User: The target is a PemK/MazF family toxin of a type II toxin-antitoxin system from Clostridium estertheticum: MNNNLIRRSDIWIANLKKSDENILSGKHPCIILSNWKACNKSNTIQILPITSKDKLNIPAHVEIGKEHGLDFDSTVLCEQIRTINKDALINKIGYCDQDKMEDIQDALNQQLGYTSKLNVDVFKEIQEKINEIEELNRYLKKRYNIRTLRERDGMIKCLNKFCLNNGIRLNLAKYTEERLDENVG

The starting design is a 63-residue minibinder: MVEADLGPRRNPANRWRVTITAAQLARIASSKGPSKTLDLDATRANGRRRRKRVTFLKSEELR

Predicted complex (target, then binder):
Amino acid sequence: MNNNLIRRSDIWIANLKKSDENILSGKHPCIILSNWKACNKSNTIQILPITSKDKLNIPAHVEIGKEHGLDFDSTVLCEQIRTINKDALINKIGYCDQDKMEDIQDALNQQLGYTSKLNVDVFKEIQEKINEIEELNRYLKKRYNIRTLRERDGMIKCLNKFCLNNGIRLNLAKYTEERLDENVG
Amino acid sequence: MVEADLGPRRNPANRWRVTITAAQLARIASSKGPSKTLDLDATRANGRRRRKRVTFLKSEELR
């Protein structure tokens, strides 16, 4: 089958070549991983096999249901990335939606050693600044003071910029609205 | 308690938000080694939930 409409996220039946005893082989559904360019310009593609057999609940295994075109609720084996010739593809049976593809990408990232990284010192500094803002809010709760309010607002603005520069999002509105509302009565 | 967005800045609706508590930060800071990896509960803007593995780098770790 020489179909130019092979796309990442599609589910195809493929004839997977026999290899070692512990590697999935024979006719199995698989999901296409290759991007558009690779799918259109290469004779080979990367895929993940899918099995309906019971599998251990490990991070590399992603559940995938019949709603995607499979006969049975099944598991994507993200640890068994394969390169196959396009000629091994038999027929398309369905596709994964964006949410499922994100699940698969997360499993691949874990399997391949890619993790999100966060610097602890950034979070320590954020917490220290929040503590200072809360102290100023406690003072404002006891006695309104325009200088203290301006100092608090300046700290909030600076903290927000620091967070954005470090890829962090804070809900800072609660430090201005909640504290002042309590003081109005 | 602090929230962080995981993933690239492009397509903000597809980023995952995690919550990090002061207790978690204290536990990480007191742990041995240059980093600590935790599984955190994460949410997306559409309400979808997932556990995400996050590596926290300590100040002496520059990579």

How does it sit?

Model: Every structure and outcome here comes from prediction, with no laboratory measurement behind it. The binder's fourth strand pairs through its backbone with the target's Ser116, Leu118 and Val120. Binder Val2, Ile20, Leu25 and Phe56 gather around target Phe123, while binder Arg44, Arg48, Arg50 and Lys52 form salt bridges along an acidic target helix bearing Asp99, Glu102, Asp103 and Asp106. Each candidate edits the binder and is compared with the template, the best design so far.

User: What about alanine 29 to methionine with arginine 48 to asparagine? Ala29 grazes target Lys124, and Arg48 forms a salt bridge with target Asp99.

Model: Predicted binding is greatly improved, and this becomes the template. Met29 rests against target Phe123 and Lys124, while Asn48 hydrogen-bonds to Asp99. The longer side chain may cover more nonpolar surface, though neither edit can take sole credit.

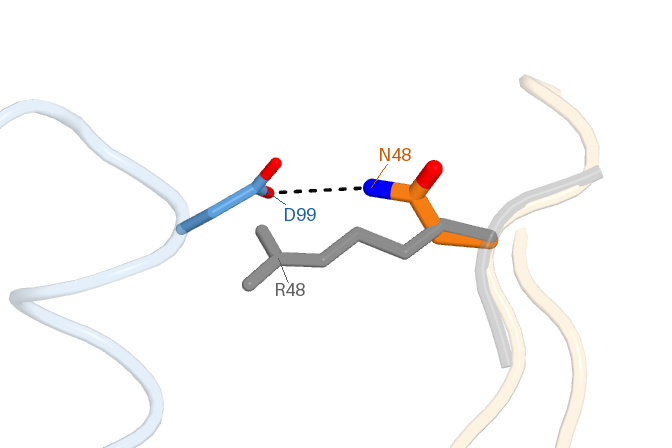
Arginine 48 to asparagine beside target Asp99, with the old side chain gray, the new one orange and target residues blue. In every panel, a dashed line is a polar contact in that particular model; the text counts only contacts that most of the models share.

User: And leucine 62 to methionine? This loop residue only brushes target Asn119.

Model: Predicted binding is essentially unchanged, so the template stays. Met62 finds no lasting contact, and probably little was at stake.

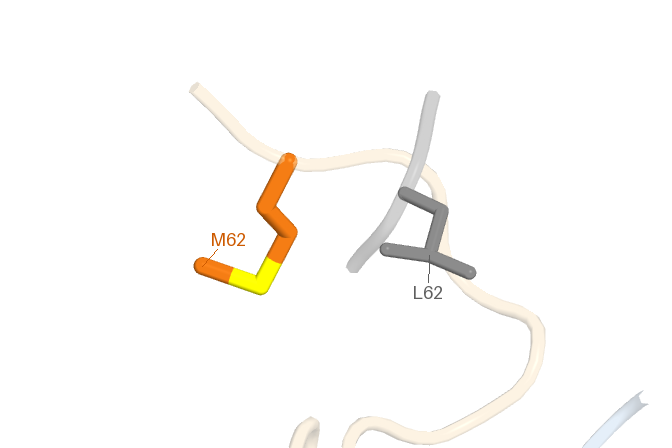
Leucine 62 to methionine, with no target residue near enough to draw.

User: Aspartate 5 to proline with phenylalanine 56 to tyrosine? Asp5 makes a backbone hydrogen bond with target Gly167, and Phe56 lies against target Leu118 and Phe123.

Model: Predicted binding is sharply reduced, with no reliable placement of the binder. Proline lacks the backbone NH used in strand pairing, and tyrosine brings a hydroxyl into a greasy patch. Either could be responsible.

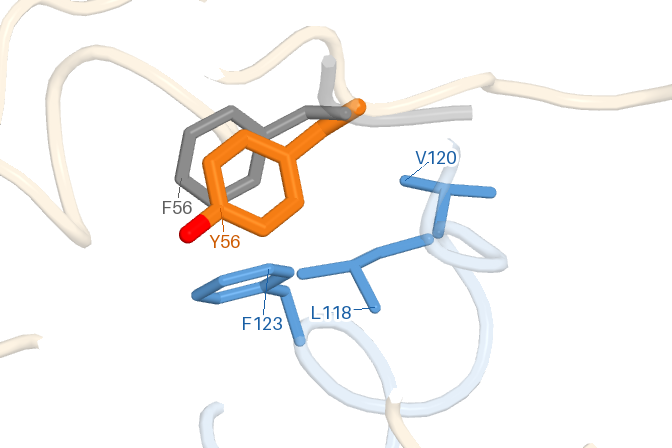
Phenylalanine 56 to tyrosine, with target Leu118, Val120 and Phe123.

User: Alanine 4 to valine with leucine 57 to alanine? Ala4 touches target Leu118. Leu57 leans on target Lys117 and pairs its backbone with Leu118 and Val120.

Model: The pair leaves predicted binding about unchanged and is not kept. Val4 additionally reaches target Phe123, while Ala57 gives up Lys117 but retains the backbone bonds. A gain and a loss may cancel.

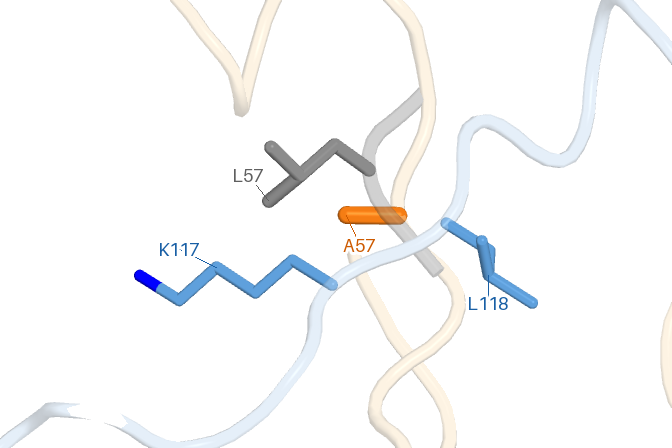
Leucine 57 to alanine, with target Lys117 and Leu118.

User: Leucine 6 to methionine with leucine 62 to phenylalanine? Leu6 sits against target Ser116 and Leu118, and Leu62 skims target Asn119.

Model: Here predicted binding is strongly reduced, and the model cannot settle on a complex. Leu6 is more involved in the interface, making its replacement the likelier cause, but a bulky Phe62 could also interfere.

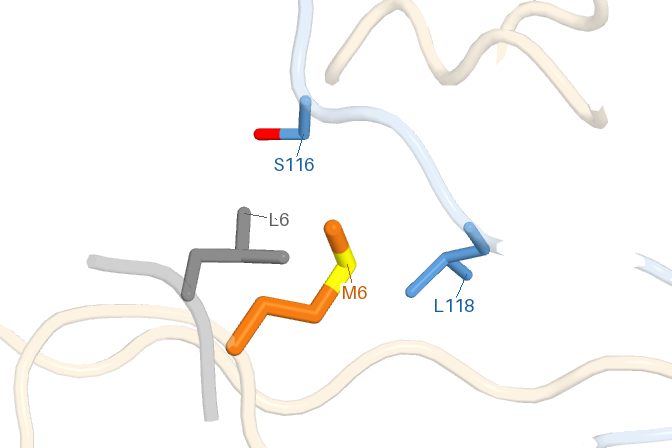
Leucine 6 to methionine, with target Ser116 and Leu118.

User: Threonine 55 to leucine with leucine 57 to lysine? Both pair with the target's strand. Thr55 also hydrogen-bonds to target Thr115, and Leu57 contacts target Lys117.

Model: Predicted binding is much reduced, and no dependable pose emerges. Leucine has no hydroxyl to offer Thr115, and a lysine beside Lys117 may be repelled.

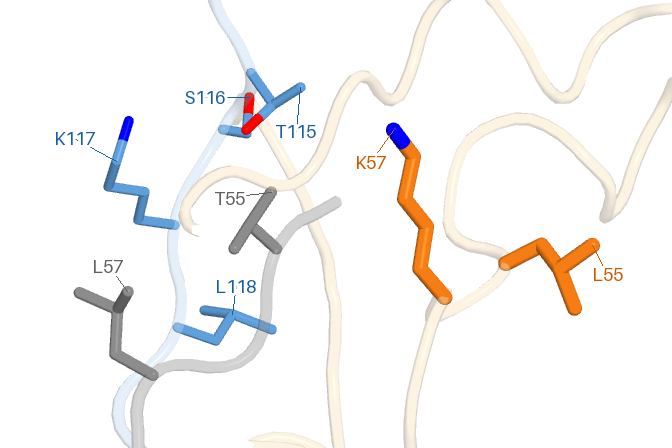
Threonine 55 to leucine and leucine 57 to lysine, with target Thr115, Ser116, Lys117 and Leu118.

User: Methionine 1 to phenylalanine with glutamate 3 to histidine? Met1 hardly reaches target Leu170, and Glu3 shares a backbone hydrogen bond with target Arg169.

Model: Predicted binding is reduced. Phe1 and His3 keep those same contacts, so the contacts offer no explanation. Losing a negative charge near Arg169 is one possibility.

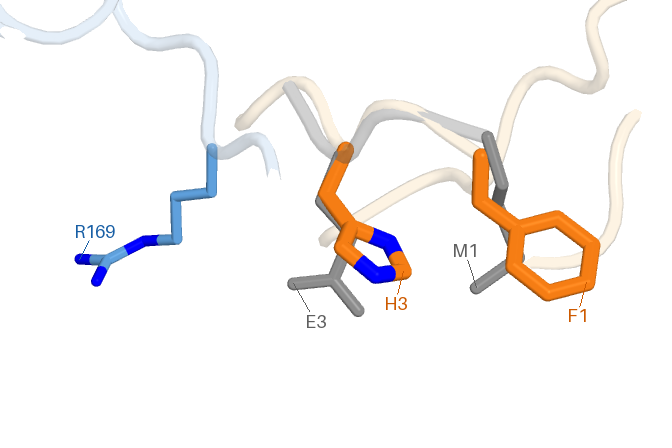
Glutamate 3 to histidine and methionine 1 to phenylalanine, with target Arg169.

User: What does alanine 4 to leucine do alone? Ala4 rests on target Leu118.

Model: It leaves predicted binding greatly reduced and the binder's position uncertain. The space beside Leu118 is probably too tight for leucine, even though valine was accommodated in an earlier pair.

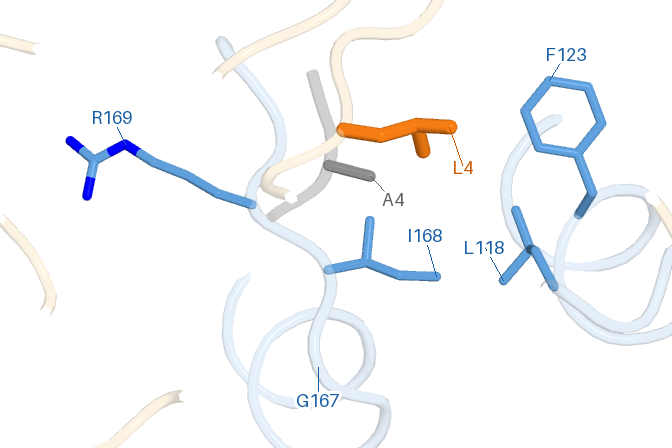
Alanine 4 to leucine, with target Leu118, Phe123, Gly167, Ile168 and Arg169.

User: Glutamate 3 to leucine with phenylalanine 56 to histidine? Glu3 pairs with the backbone of target Arg169, and Phe56 covers target Leu118 and Phe123.

Model: Predicted binding is heavily reduced, without a trustworthy pose. Histidine, like tyrosine, adds polarity to a nonpolar patch, and Leu3, like His3, removes a negative charge. Their effects cannot be separated.

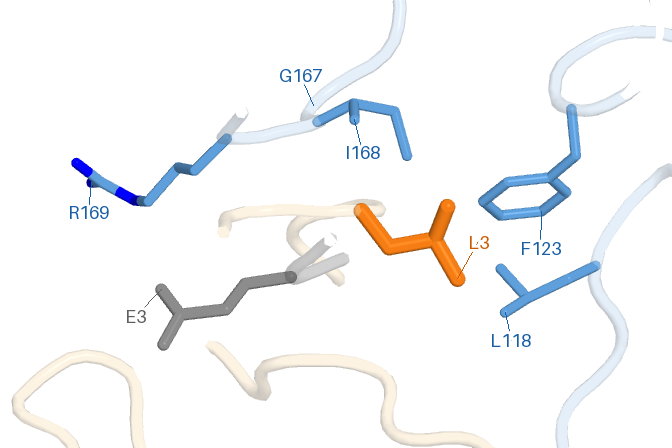
Glutamate 3 to leucine, with target Leu118, Phe123, Gly167, Ile168 and Arg169.

User: And alanine 4 to isoleucine, again at the contact with target Leu118?

Model: Predicted binding is reduced by a wide margin. Ile4 touches target Leu118, Phe123 and Ile168, but the binder shifts, taking its Met29 off Phe123 and its Leu6 off Ser116. As with leucine, excess bulk seems to disturb the fit.

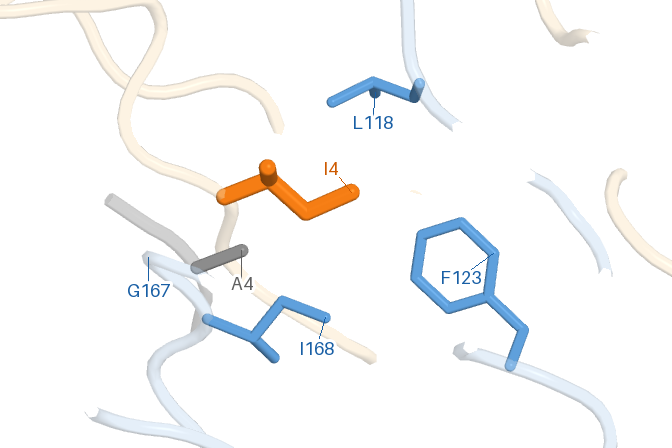
Alanine 4 to isoleucine, with target Leu118, Phe123, Gly167 and Ile168.

User: Arginine 44 to lysine with lysine 52 to arginine? Both form salt bridges with target Glu102, and Lys52 also with Asp106.

Model: Although the charges are conserved, predicted binding is reduced. Lys44 switches to target Asp103, which binder Arg50 releases. Arg52 keeps Asp106 and hydrogen-bonds to target Ser116, but both edited residues leave Glu102. The geometry of the charges apparently matters too.

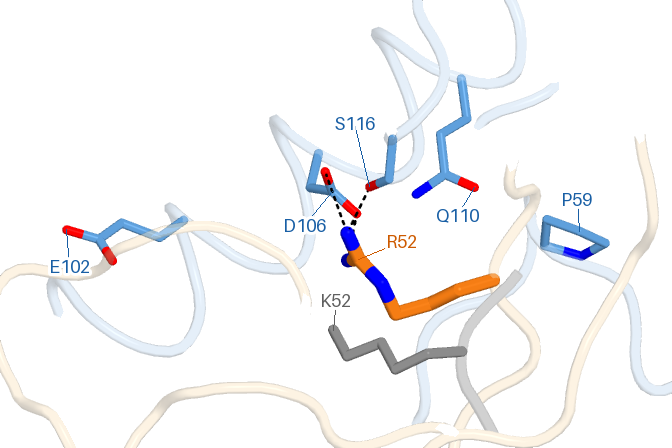
Lysine 52 to arginine, with target Pro59, Glu102, Asp106, Gln110 and Ser116.

User: Valine 2 to tyrosine with methionine 29 to arginine? Both touch target Phe123, with Val2 also on Ile168 and Met29 on Lys124.

Model: Predicted binding is roughly unchanged, and the template stands. Tyr2 contacts target Phe123 and Ile126 and hydrogen-bonds to Gln127, while Arg29 moves to Val120. The new contacts may offset the lost ones.

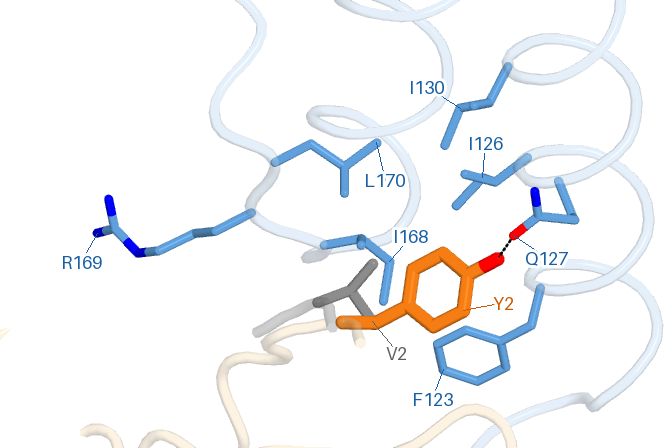
Valine 2 to tyrosine, with target residues including Phe123, Ile126, Gln127 and Ile168.

User: Leucine 6 to tyrosine with serine 59 to arginine? Leu6 lies on target Ser116 and Leu118, and binder Ser59 lightly touches target Asp121 and Lys124.

Model: Predicted binding is severely reduced, and the complex has no clear arrangement. Position 6 may need leucine's particular shape, as the methionine candidate also suggests, but arginine could crowd the binder's loop.

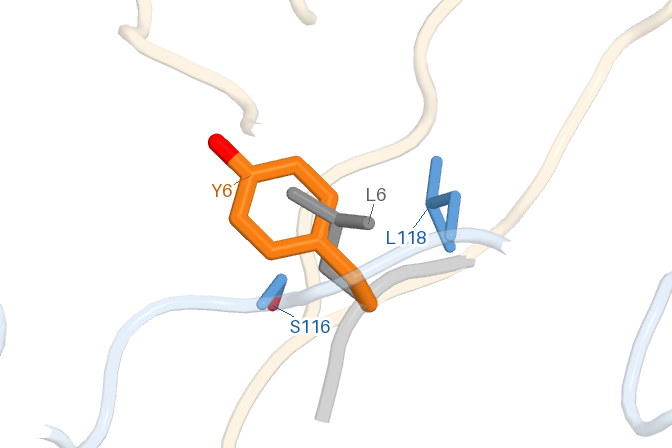
Leucine 6 to tyrosine, with target Ser116 and Leu118.

User: Isoleucine 28 to valine with lysine 58 to aspartate? Each only grazes target Val120.

Model: Predicted binding is improved, and both edits enter the template. Val28 stays marginal, and Asp58 lightly touches target Asn119, Val120 and Asp121. Neighboring binder Ser59 gains hydrogen bonds to Asn119 and Asp121, so the loop may sit better, though which edit helps is unresolved.

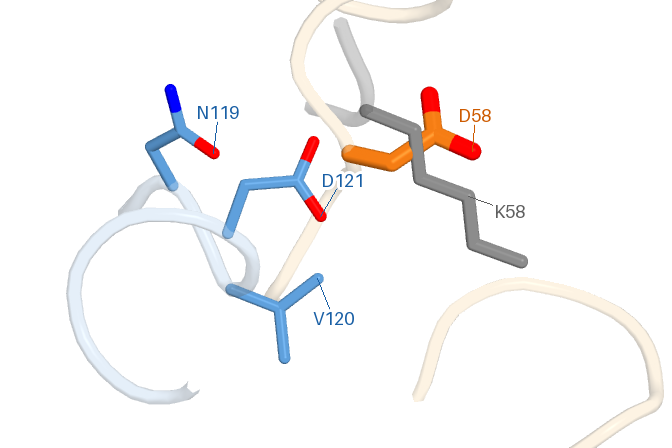
Lysine 58 to aspartate, with target Asn119, Val120 and Asp121.

User: Arginine 9 to tyrosine with isoleucine 20 to histidine? Arg9 hydrogen-bonds to the backbone of target Leu164, and Ile20 contacts target Phe123.

Model: This pair leaves predicted binding far reduced. Tyr9 loses that bond and only brushes target Glu102, while His20 still meets Phe123. A missing positive charge near the acidic helix, or polarity in the hydrophobic cluster, could explain it.

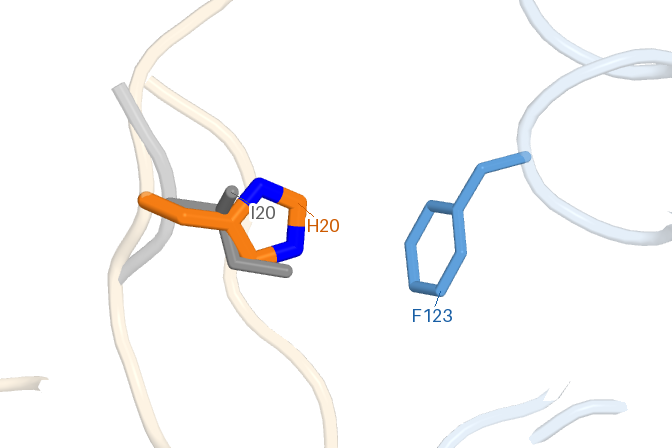
Isoleucine 20 to histidine, with target Phe123.

User: Lysine 52 to tyrosine alone? Lys52 now has a salt bridge with target Asp106.

Model: Predicted binding is improved, making this the template. Tyr52 hydrogen-bonds to target Asp106 and Ser116 and lies against Asp106 and Gln110. Binder Arg9 also gains salt bridges with Asp103 and Asp106. Since Arg52 reached Ser116 too, the ring's packing may be what sets tyrosine apart.

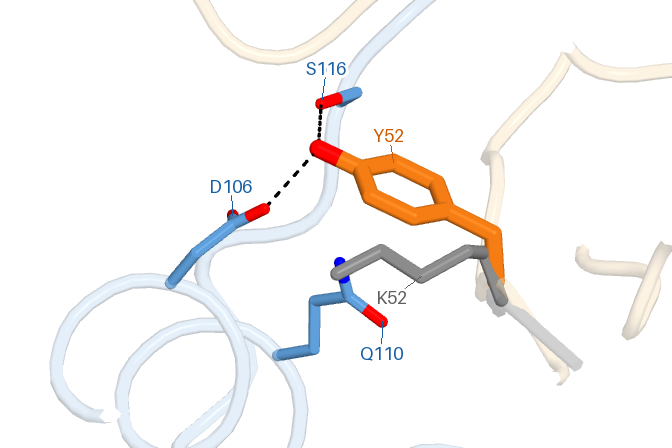
Lysine 52 to tyrosine, with target Asp106, Gln110 and Ser116.

User: Glutamate 3 to aspartate with arginine 50 to tyrosine? Glu3 pairs with and rests on target Arg169. Arg50 bonds to the backbone of target Pro59 and forms a salt bridge with Asp106.

Model: Predicted binding is greatly reduced. The binder shifts, with Asp3 pairing with target Asn171 and reaching Lys174, and Tyr50 settling on target Asn57 and Ile58. Binder Arg9 loses Asp103 and Asp106, suggesting a weaker hold on the acidic helix.

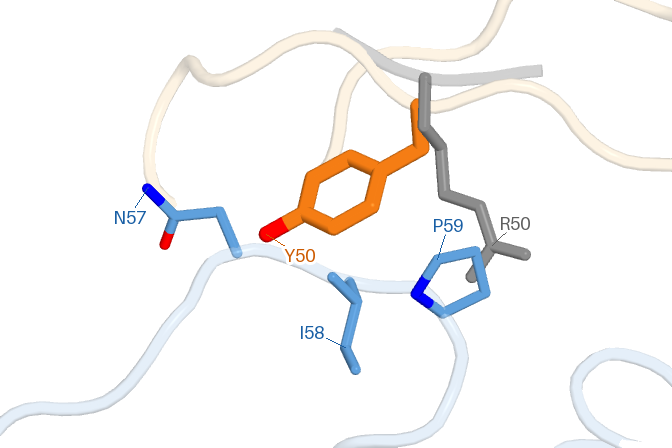
Arginine 50 to tyrosine, with target Asn57, Ile58 and Pro59.

User: Arginine 9 to glutamine with arginine 50 to glutamate? Arg9 forms salt bridges with target Glu102, Asp103 and Asp106, and Arg50 holds Asp106 and the backbone of target Pro59.

Model: Predicted binding is steeply reduced. The pose shifts, Gln9 moves to target Arg169, and Glu50 merely touches target Pro59. Removing positive charges and adding a negative one probably makes the acidic helix a poor partner.

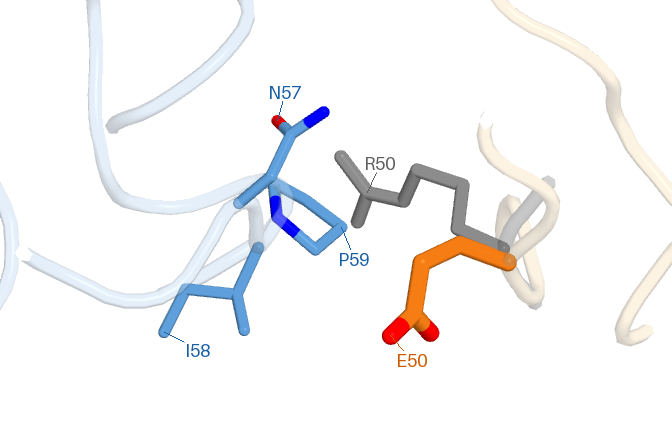
Arginine 50 to glutamate, with target Asn57, Ile58 and Pro59.

User: Which design is best overall?

Model: It is the template carrying Val28, Met29, Asn48, Tyr52 and Asp58: MVEADLGPRRNPANRWRVTITAAQLARVMSSKGPSKTLDLDATRANGNRRRYRVTFLDSEELR

Its interface is confidently modelled, and predicted binding is greatly improved over the start.

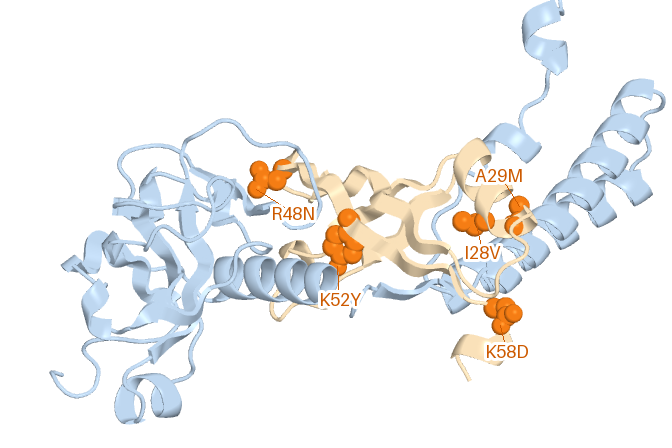
The final complex, with the target pale blue, the binder pale orange and side chains that differ from the start as orange spheres.

User: What does this target want from a binder?

Model: The predictions favor a strand that pairs with target Ser116, Leu118 and Val120, with binder Thr55 bonding to Thr115 and binder Ser59 to Asn119 and Asp121. Around target Leu118 and Phe123, they favor nonpolar side chains such as binder Val2, Leu6, Ile20, Leu25, Met29 and Phe56, with a small residue at position 4. Along the acidic helix, they favor binder Arg9, Arg10, Arg44 and Arg50, plus Tyr52 to link target Asp106, Gln110 and Ser116. Binder Glu3 and Asp5 suit target Arg169.

The clearest thing to avoid is leucine or isoleucine at binder position 4. Polar rings at 20 or 56, proline at 5, lysine at 57, and replacing Leu6, Thr55 or the arginines at 9, 44 and 50 also look unfavorable, though that evidence comes only from paired edits.